The surface that the nanobody came to cover on the bacterial citrate lyase acyl carrier protein was made mostly of β-strands, with a little loop alongside, and it mixed charged and hydrophobic side chains. All structures and changes in binding described here were computed by a model that judged predicted interfaces, and none was measured.

Target sequence: MTIKKPAKCGTLESNDIFLMVTPNEHGIEIDLESSVMQQFGNRIKEVIENKLKDLGINNIKVVAQDKGALDYTIEARVETAIKRGMM

Starting nanobody (VHH): QVQLQESGGGLVQPGGSLRLSCAASGTTLINRWLGWYRQAPGKERELVASILDEDEIVYAESVEGRFTISRDNVKNTLYLQMNSLKPEDTAMYYCRDFQSSSWGQGTQVTVSS

Residues were numbered sequentially along each chain, without an antibody numbering scheme. In each round, a script made a pair of edits to the running best binder, initially the starting design.

Round 1 tried Y59I in CDR2 and F98L in CDR3, and the modelled interaction stayed about the same. Both edits traded an aromatic ring for a smaller aliphatic side chain. Neither this variant nor the start could be placed reliably on the target, so there were no contacts to compare. The start remained the running best.

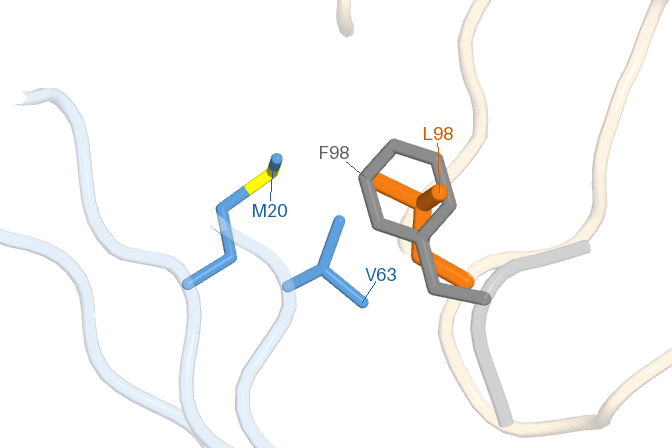
The F98L edit is shown with the old side chain in gray, the new one in orange, and target Met20 and Val63 in blue. These views use one predicted model apiece and draw its polar contacts as dashes; the description keeps to bonds found in a majority of the models.

With V58A in CDR2 and S101K in CDR3, round 2 weakened the modelled interaction. One edit trimmed a hydrophobic side chain and the other added a long, positive one. The binder still had no dependable placement, leaving the loss unexplained, and the edits were dropped.

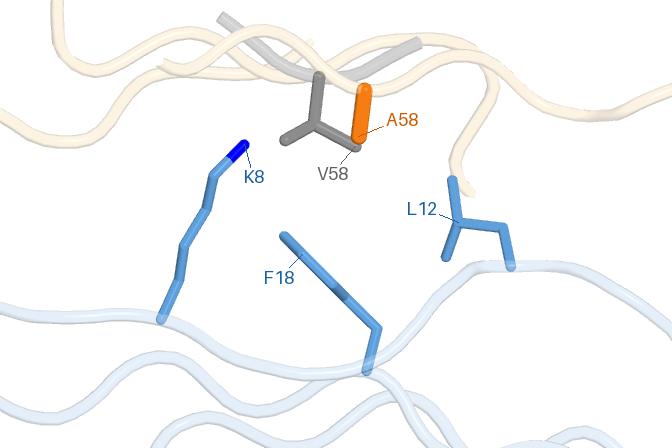
The V58A edit is shown with target Lys8, Leu12 and Phe18.

Round 3 made R96N and S101L, both in CDR3, and the modelled interaction got weaker. The loop gave up a positive charge and gained a hydrophobic side chain, but its position on the target was too uncertain to interpret. The start was kept.

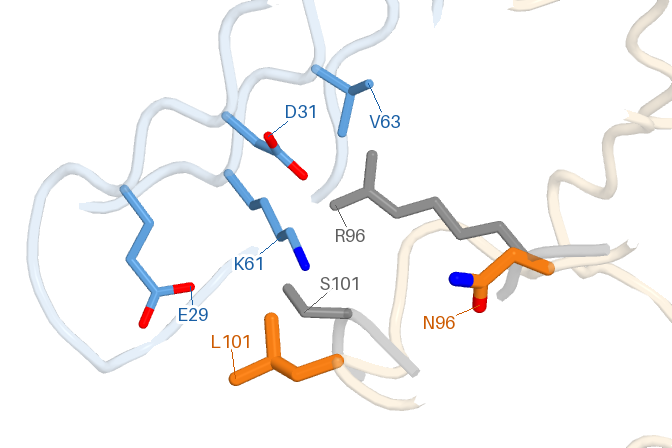
R96N and S101L appear with target Glu29, Asp31, Lys61 and Val63.

In round 4, V58D and S101W made the modelled interaction far stronger, and the binder took up a well-defined pose. Its Asp58 formed a salt bridge with target Lys8 and lay against target Phe18. Its Trp101 spread across target Glu29, Ile30, Asp31, Lys61 and Val63. The acid plausibly supplied a charge partner that valine could not, while the broad indole could cover the carbon portions of even charged side chains. The gain could not be divided between the edits, and both entered the running best.

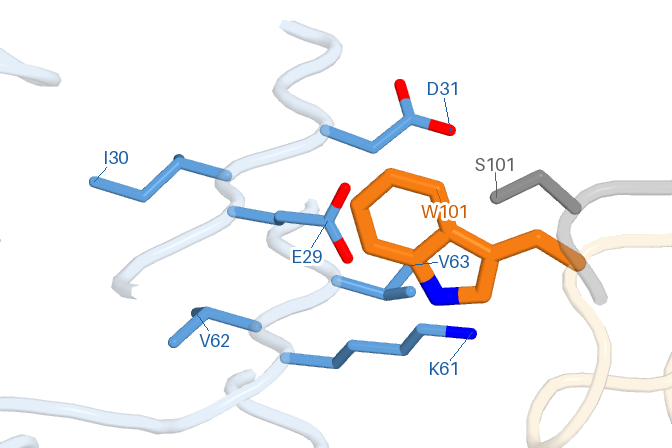
S101W is shown with target Glu29, Ile30, Asp31, Lys61 and Val63.

Round 5 put E56F and D58L into CDR2, leaving the modelled interaction far weaker. Binder Glu56 and Asp58 had each formed a salt bridge with target Lys8. With both replaced by hydrophobic residues, no reliable pose remained, which suggested that pairing with this lysine helped locate the binder.

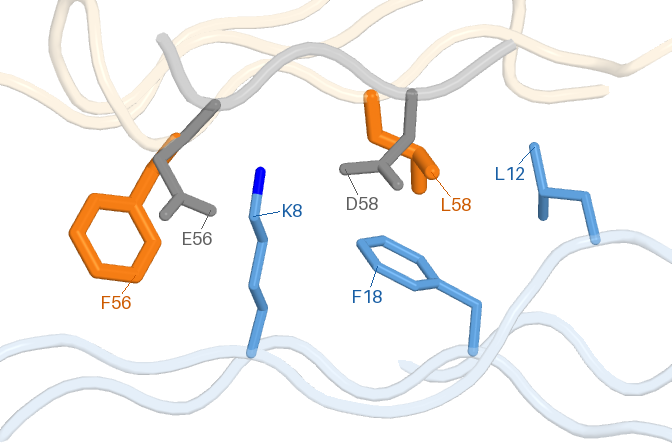
D58L and E56F are drawn with target Lys8, Leu12 and Phe18.

L52F in CDR2 and R96I followed in round 6, and the modelled interaction weakened sharply. Binder Leu52 had made no consistent contact, whereas binder Arg96 had formed a salt bridge with target Asp31. The variant could not be placed with confidence. Losing the bridge was the more obvious explanation, although the bulkier ring at position 52 may have contributed.

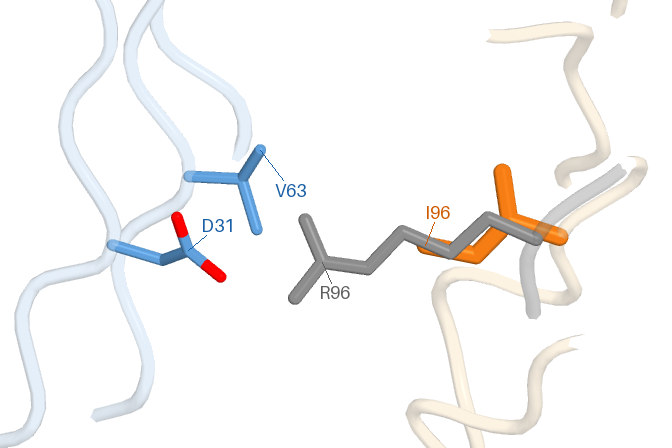
R96I is shown with target Asp31 and Val63.

Round 7 combined N31D in CDR1 with E56D, and the modelled interaction got stronger. Binder position 31 had no lasting contact before or after, and binder Asp56 kept the packing and salt bridge that glutamate had made with target Lys8. The contacts therefore did not explain the gain, though a shorter acid may give up less freedom when it pairs. Both edits were carried forward.

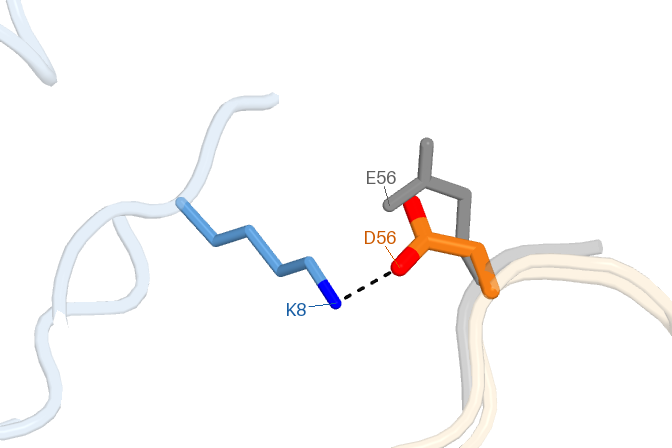
E56D is shown with target Lys8.

In round 8, R32H in CDR1 and F98V strengthened the modelled interaction greatly. Neither residue at binder position 32 engaged the target steadily. Binder Phe98 had touched target Met20 and Val63, and the smaller valine kept only Val63. Elsewhere, binder Trp33 left target Pro6 and gained hydrogen bonds to the backbone of target Ala7 and Val21, while binder Leu52 settled against that proline. Removing bulk or a positive charge may have let the binder seat more closely. This design became the running best.

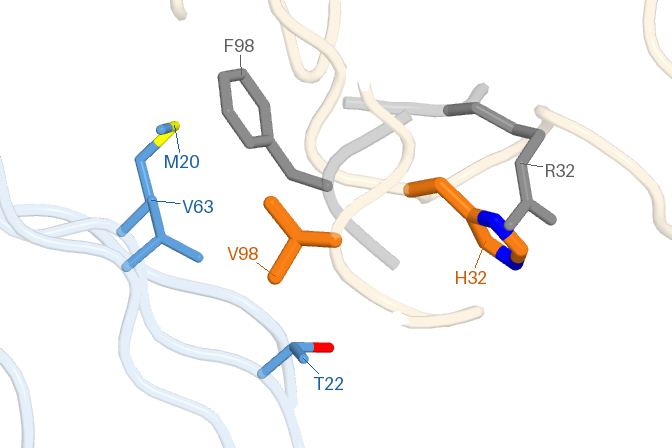
F98V and R32H appear with target Met20, Thr22 and Val63.

Round 9 tested D55E and D56F in CDR2, and the modelled interaction came out far weaker. Binder Asp55 had grazed target Lys8, and glutamate lost even that touch. Binder Phe56 still rested against the lysine but could not form a salt bridge, suggesting that packing alone was a poor substitute for charge. Neither edit was kept.

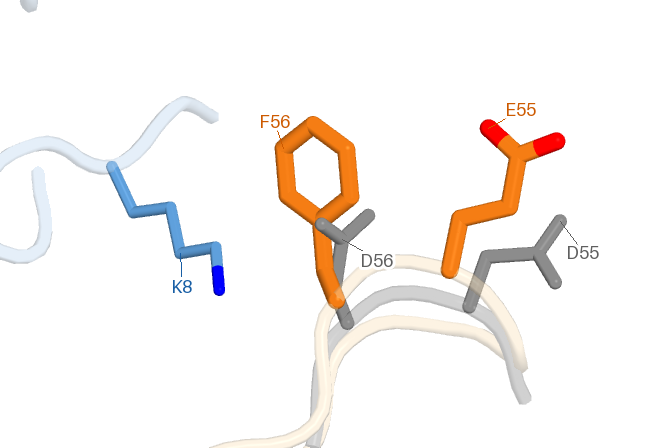
D56F and D55E are drawn with target Lys8.

After Y59I and V98T in round 10, the modelled interaction was much weaker. Binder position 59 still only brushed target Leu12, and binder Thr98 met target Val63 as valine had. Among the shifts elsewhere, binder Trp101 lost target Ile30. A hydroxyl may have been costly in the hydrophobic surroundings of position 98, but these modest changes did not account well for so large a loss.

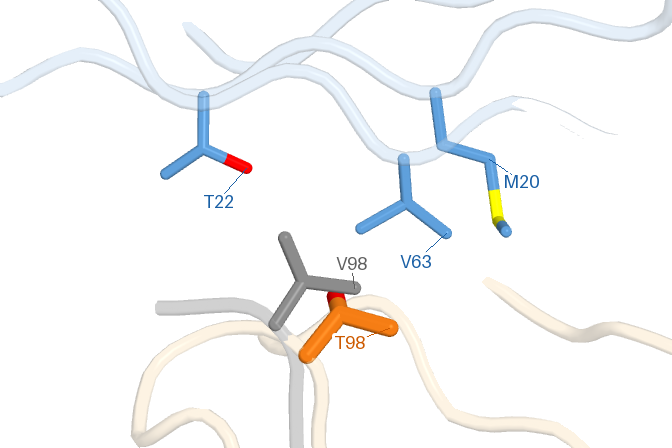
V98T is shown with target Met20, Thr22 and Val63.

Round 11 introduced D58V and W101G, which greatly weakened the modelled interaction. Binder Val58 kept contact with target Lys8 and Phe18 and added Leu12, but the salt bridge was gone. Binder Gly101 barely reached target Lys61, vacating the patch that tryptophan had covered. Binder Arg96 also ended up near that lysine, an unfavorable meeting of positive charges. Either edit could have caused much of the loss.

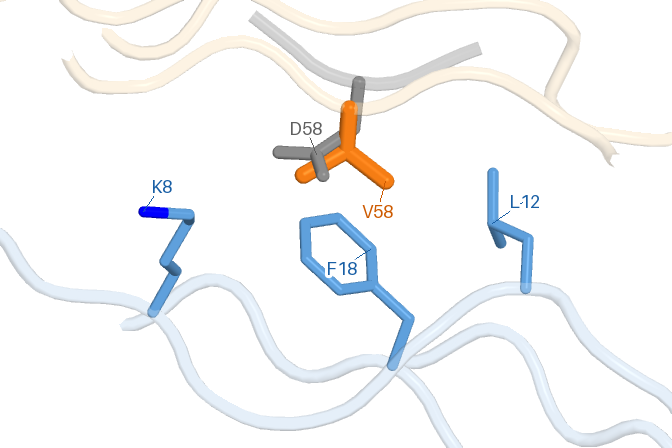
D58V appears with target Lys8, Leu12 and Phe18.

Round 12 paired S50F in CDR2 with Q99T in CDR3, and the modelled interaction got weaker. Binder Ser50 had touched target Met20, and phenylalanine extended this to target Lys8 and Phe18. However, binder Thr99 lost the backbone hydrogen bond that Gln99 had made to target Lys61, and binder Trp33 lost its bonds to the target backbone. The added packing apparently did not repay these losses.

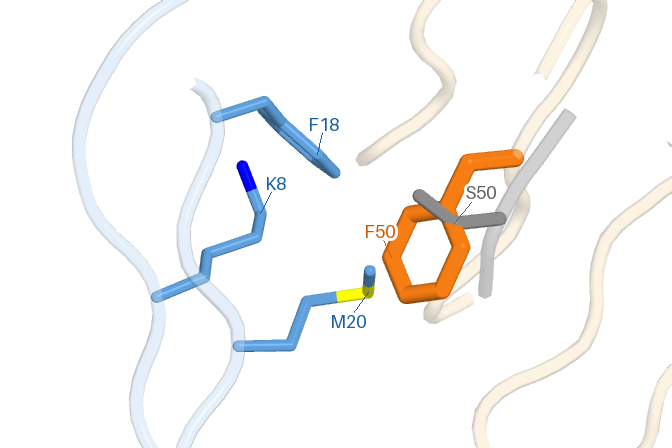
S50F is shown with target Lys8, Phe18 and Met20.

V98F and W101G, in round 13, gave a far weaker modelled interaction. Binder Phe98 regained target Met20 and made a backbone hydrogen bond to target Lys61, but glycine again gave up nearly all of the tryptophan's contacts. Binder Trp33 returned to target Pro6 and lost its bonds to target Ala7 and Val21. This reversed the rearrangement of round 8, consistent with a large residue at position 98 altering how the binder sat.

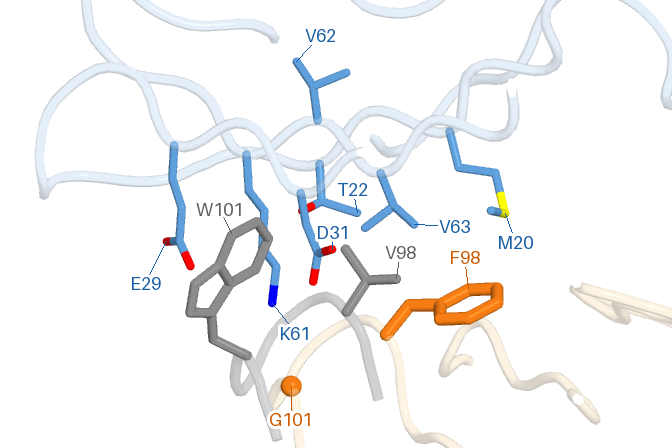
W101G and V98F are drawn with target Met20, Glu29, Asp31, Lys61 and Val63.

Round 14 made D56E and W101F, and the modelled interaction became far weaker. Binder Glu56 kept the salt bridge to target Lys8 but no longer packed against it. Binder Phe101 covered most of the tryptophan's patch but missed target Ile30, and binder Trp33 lost its bond to target Val21. Both edits were conservative, so exact length and shape seemed to matter at one or both positions.

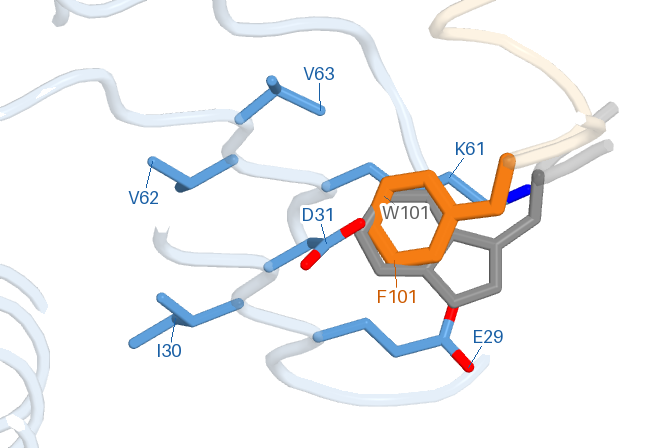
W101F is shown with target Glu29, Ile30, Asp31, Lys61 and Val63.

In round 15, the CDR3 edits Q99M and S100G weakened the modelled interaction by a wide margin. Binder Met99 leaned on target Thr22 in place of the backbone hydrogen bond to target Lys61, while position 100 stayed at the fringe of the interface. Binder Trp101 lost target Val63, and binder Arg96 drew near the like charge of target Lys61. The lost bond or the flexibility of glycine may have unsettled the loop.

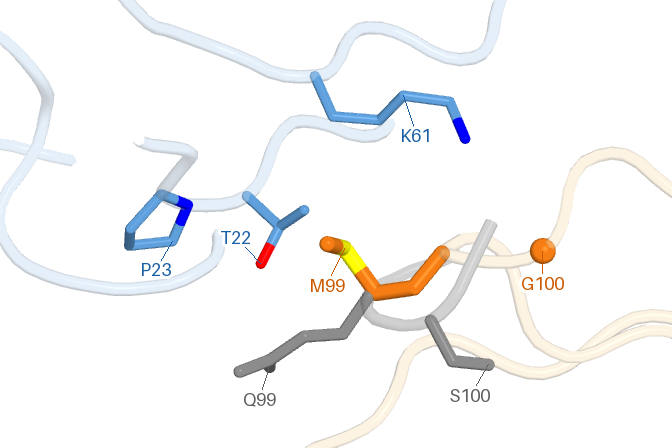
Q99M and S100G appear with target Thr22, Pro23 and Lys61.

Round 16 brought W33R in CDR1 and Y59P, and with them a much weaker modelled interaction. Binder Trp33 had lain against target Ala7, Lys8 and Met20 while bonding to the target backbone, whereas binder Tyr59 had only skimmed target Leu12. The variant had no trustworthy pose. Arginine may have been repelled by target Lys8, and proline may have distorted the binder's own strand.

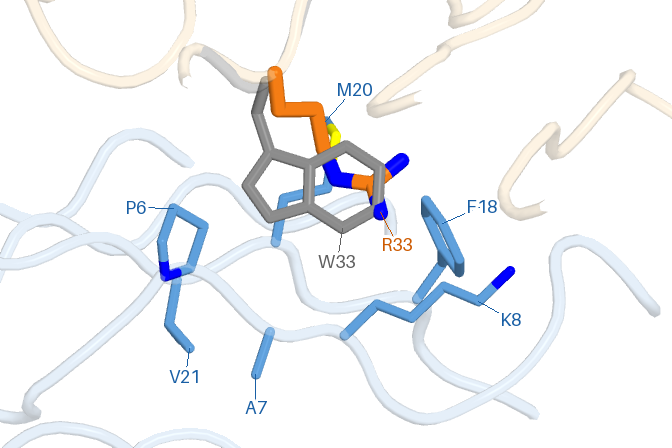
W33R, laid onto the earlier design's pose, is shown with target Ala7, Lys8, Met20 and Val21.

With S50W and D58I in round 17, the modelled interaction got far weaker. Binder Trp50 reached beyond target Met20 to Leu12 and Phe18, while binder Ile58 touched only target Leu12, giving up Phe18 and the Lys8 salt bridge. As in round 12, binder Trp33 lost its hydrogen bonds to the target backbone, suggesting that a large ring at position 50 displaced it.

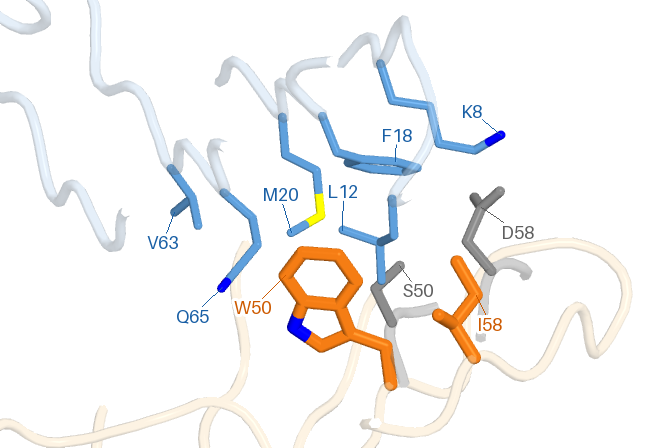
S50W and D58I are drawn with target Lys8, Leu12, Phe18 and Met20.

Round 18 applied D58R and R96N, and the modelled interaction weakened steeply. The first edit put a positive charge where an acid had paired with target Lys8, and the second removed the binder's partner for target Asp31. No reliable placement survived, plausibly because charge pairing was disrupted in both CDR2 and CDR3.

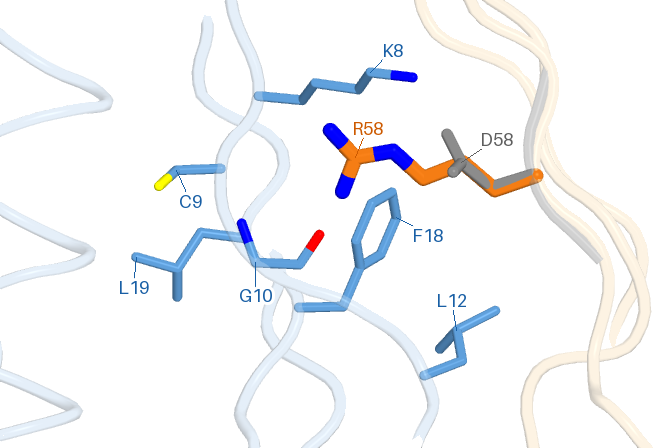
D58R, laid onto the earlier design's pose, is shown with target Lys8, Leu12 and Phe18.

In round 19, W33Y and W101Q left the modelled interaction far weaker. Binder Tyr33 kept similar packing but hydrogen-bonded to the backbone of target Lys8 instead of Ala7 and Val21. Binder Gln101 offered a hydrogen bond to target Glu29 in place of broad coverage. The salt bridge from binder Arg45 to target Glu33 also disappeared. The new polar contacts apparently could not replace what the indole rings had provided.

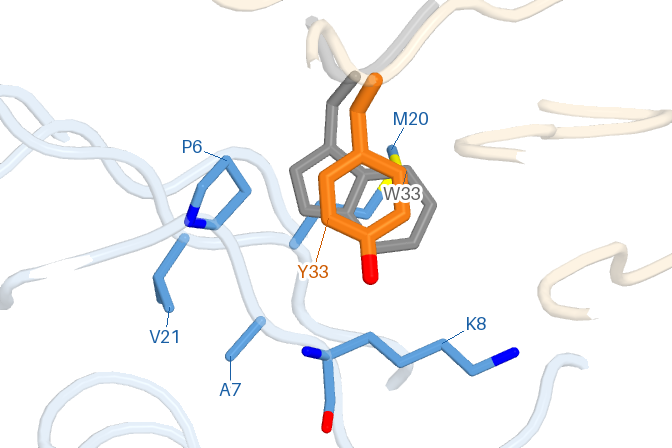
W33Y is shown with target Pro6, Ala7, Lys8, Met20 and Val21.

The best design overall was the one from round 8, carrying N31D, R32H, E56D, V58D, F98V and S101W. Its modelled interaction was far stronger than that of the start, and its interface was predicted with confidence.

Final sequence: QVQLQESGGGLVQPGGSLRLSCAASGTTLIDHWLGWYRQAPGKERELVASILDEDDIDYAESVEGRFTISRDNVKNTLYLQMNSLKPEDTAMYYCRDVQSWSWGQGTQVTVSS

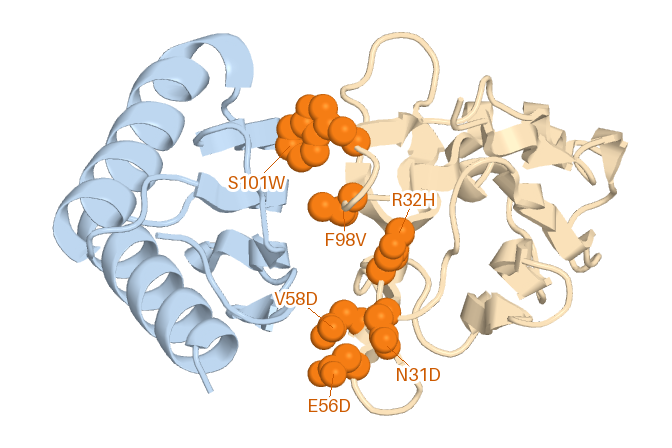
The whole final complex is shown with the target in pale blue, the binder in pale orange, and side chains that differ from the start as orange spheres.

The predictions favored a binder that matched this target's charges and laid broad rings across its strands, although the paired edits left each position's share an inference. The preferred charges were aspartates at binder positions 56 and 58 for target Lys8, and arginine at binder position 96 for target Asp31. Tryptophan was favored at binder position 33, where it combined packing near target Met20 with hydrogen bonds to the target backbone, and at 101, where it spanned the surface from target Glu29 to Val63.

Around these, the predictions favored a small residue at binder position 50, leucine at 52 against target Pro6, a compact hydrophobic valine at 98 against target Val63, and glutamine at 99 with its backbone bond to target Lys61. The binder's unedited framework also took part, with Leu47 against target Leu12, Phe18 and Gln65, and Arg45 paired with target Glu33, although binder Glu44 sat close to that same acid. The changes to avoid, by these predictions, were replacing the salt-bridging residues with neutral or oppositely charged ones, shrinking either tryptophan, and adding bulk at binder position 50 or 98 that gained contact at the expense of the hydrogen bonds from Trp33.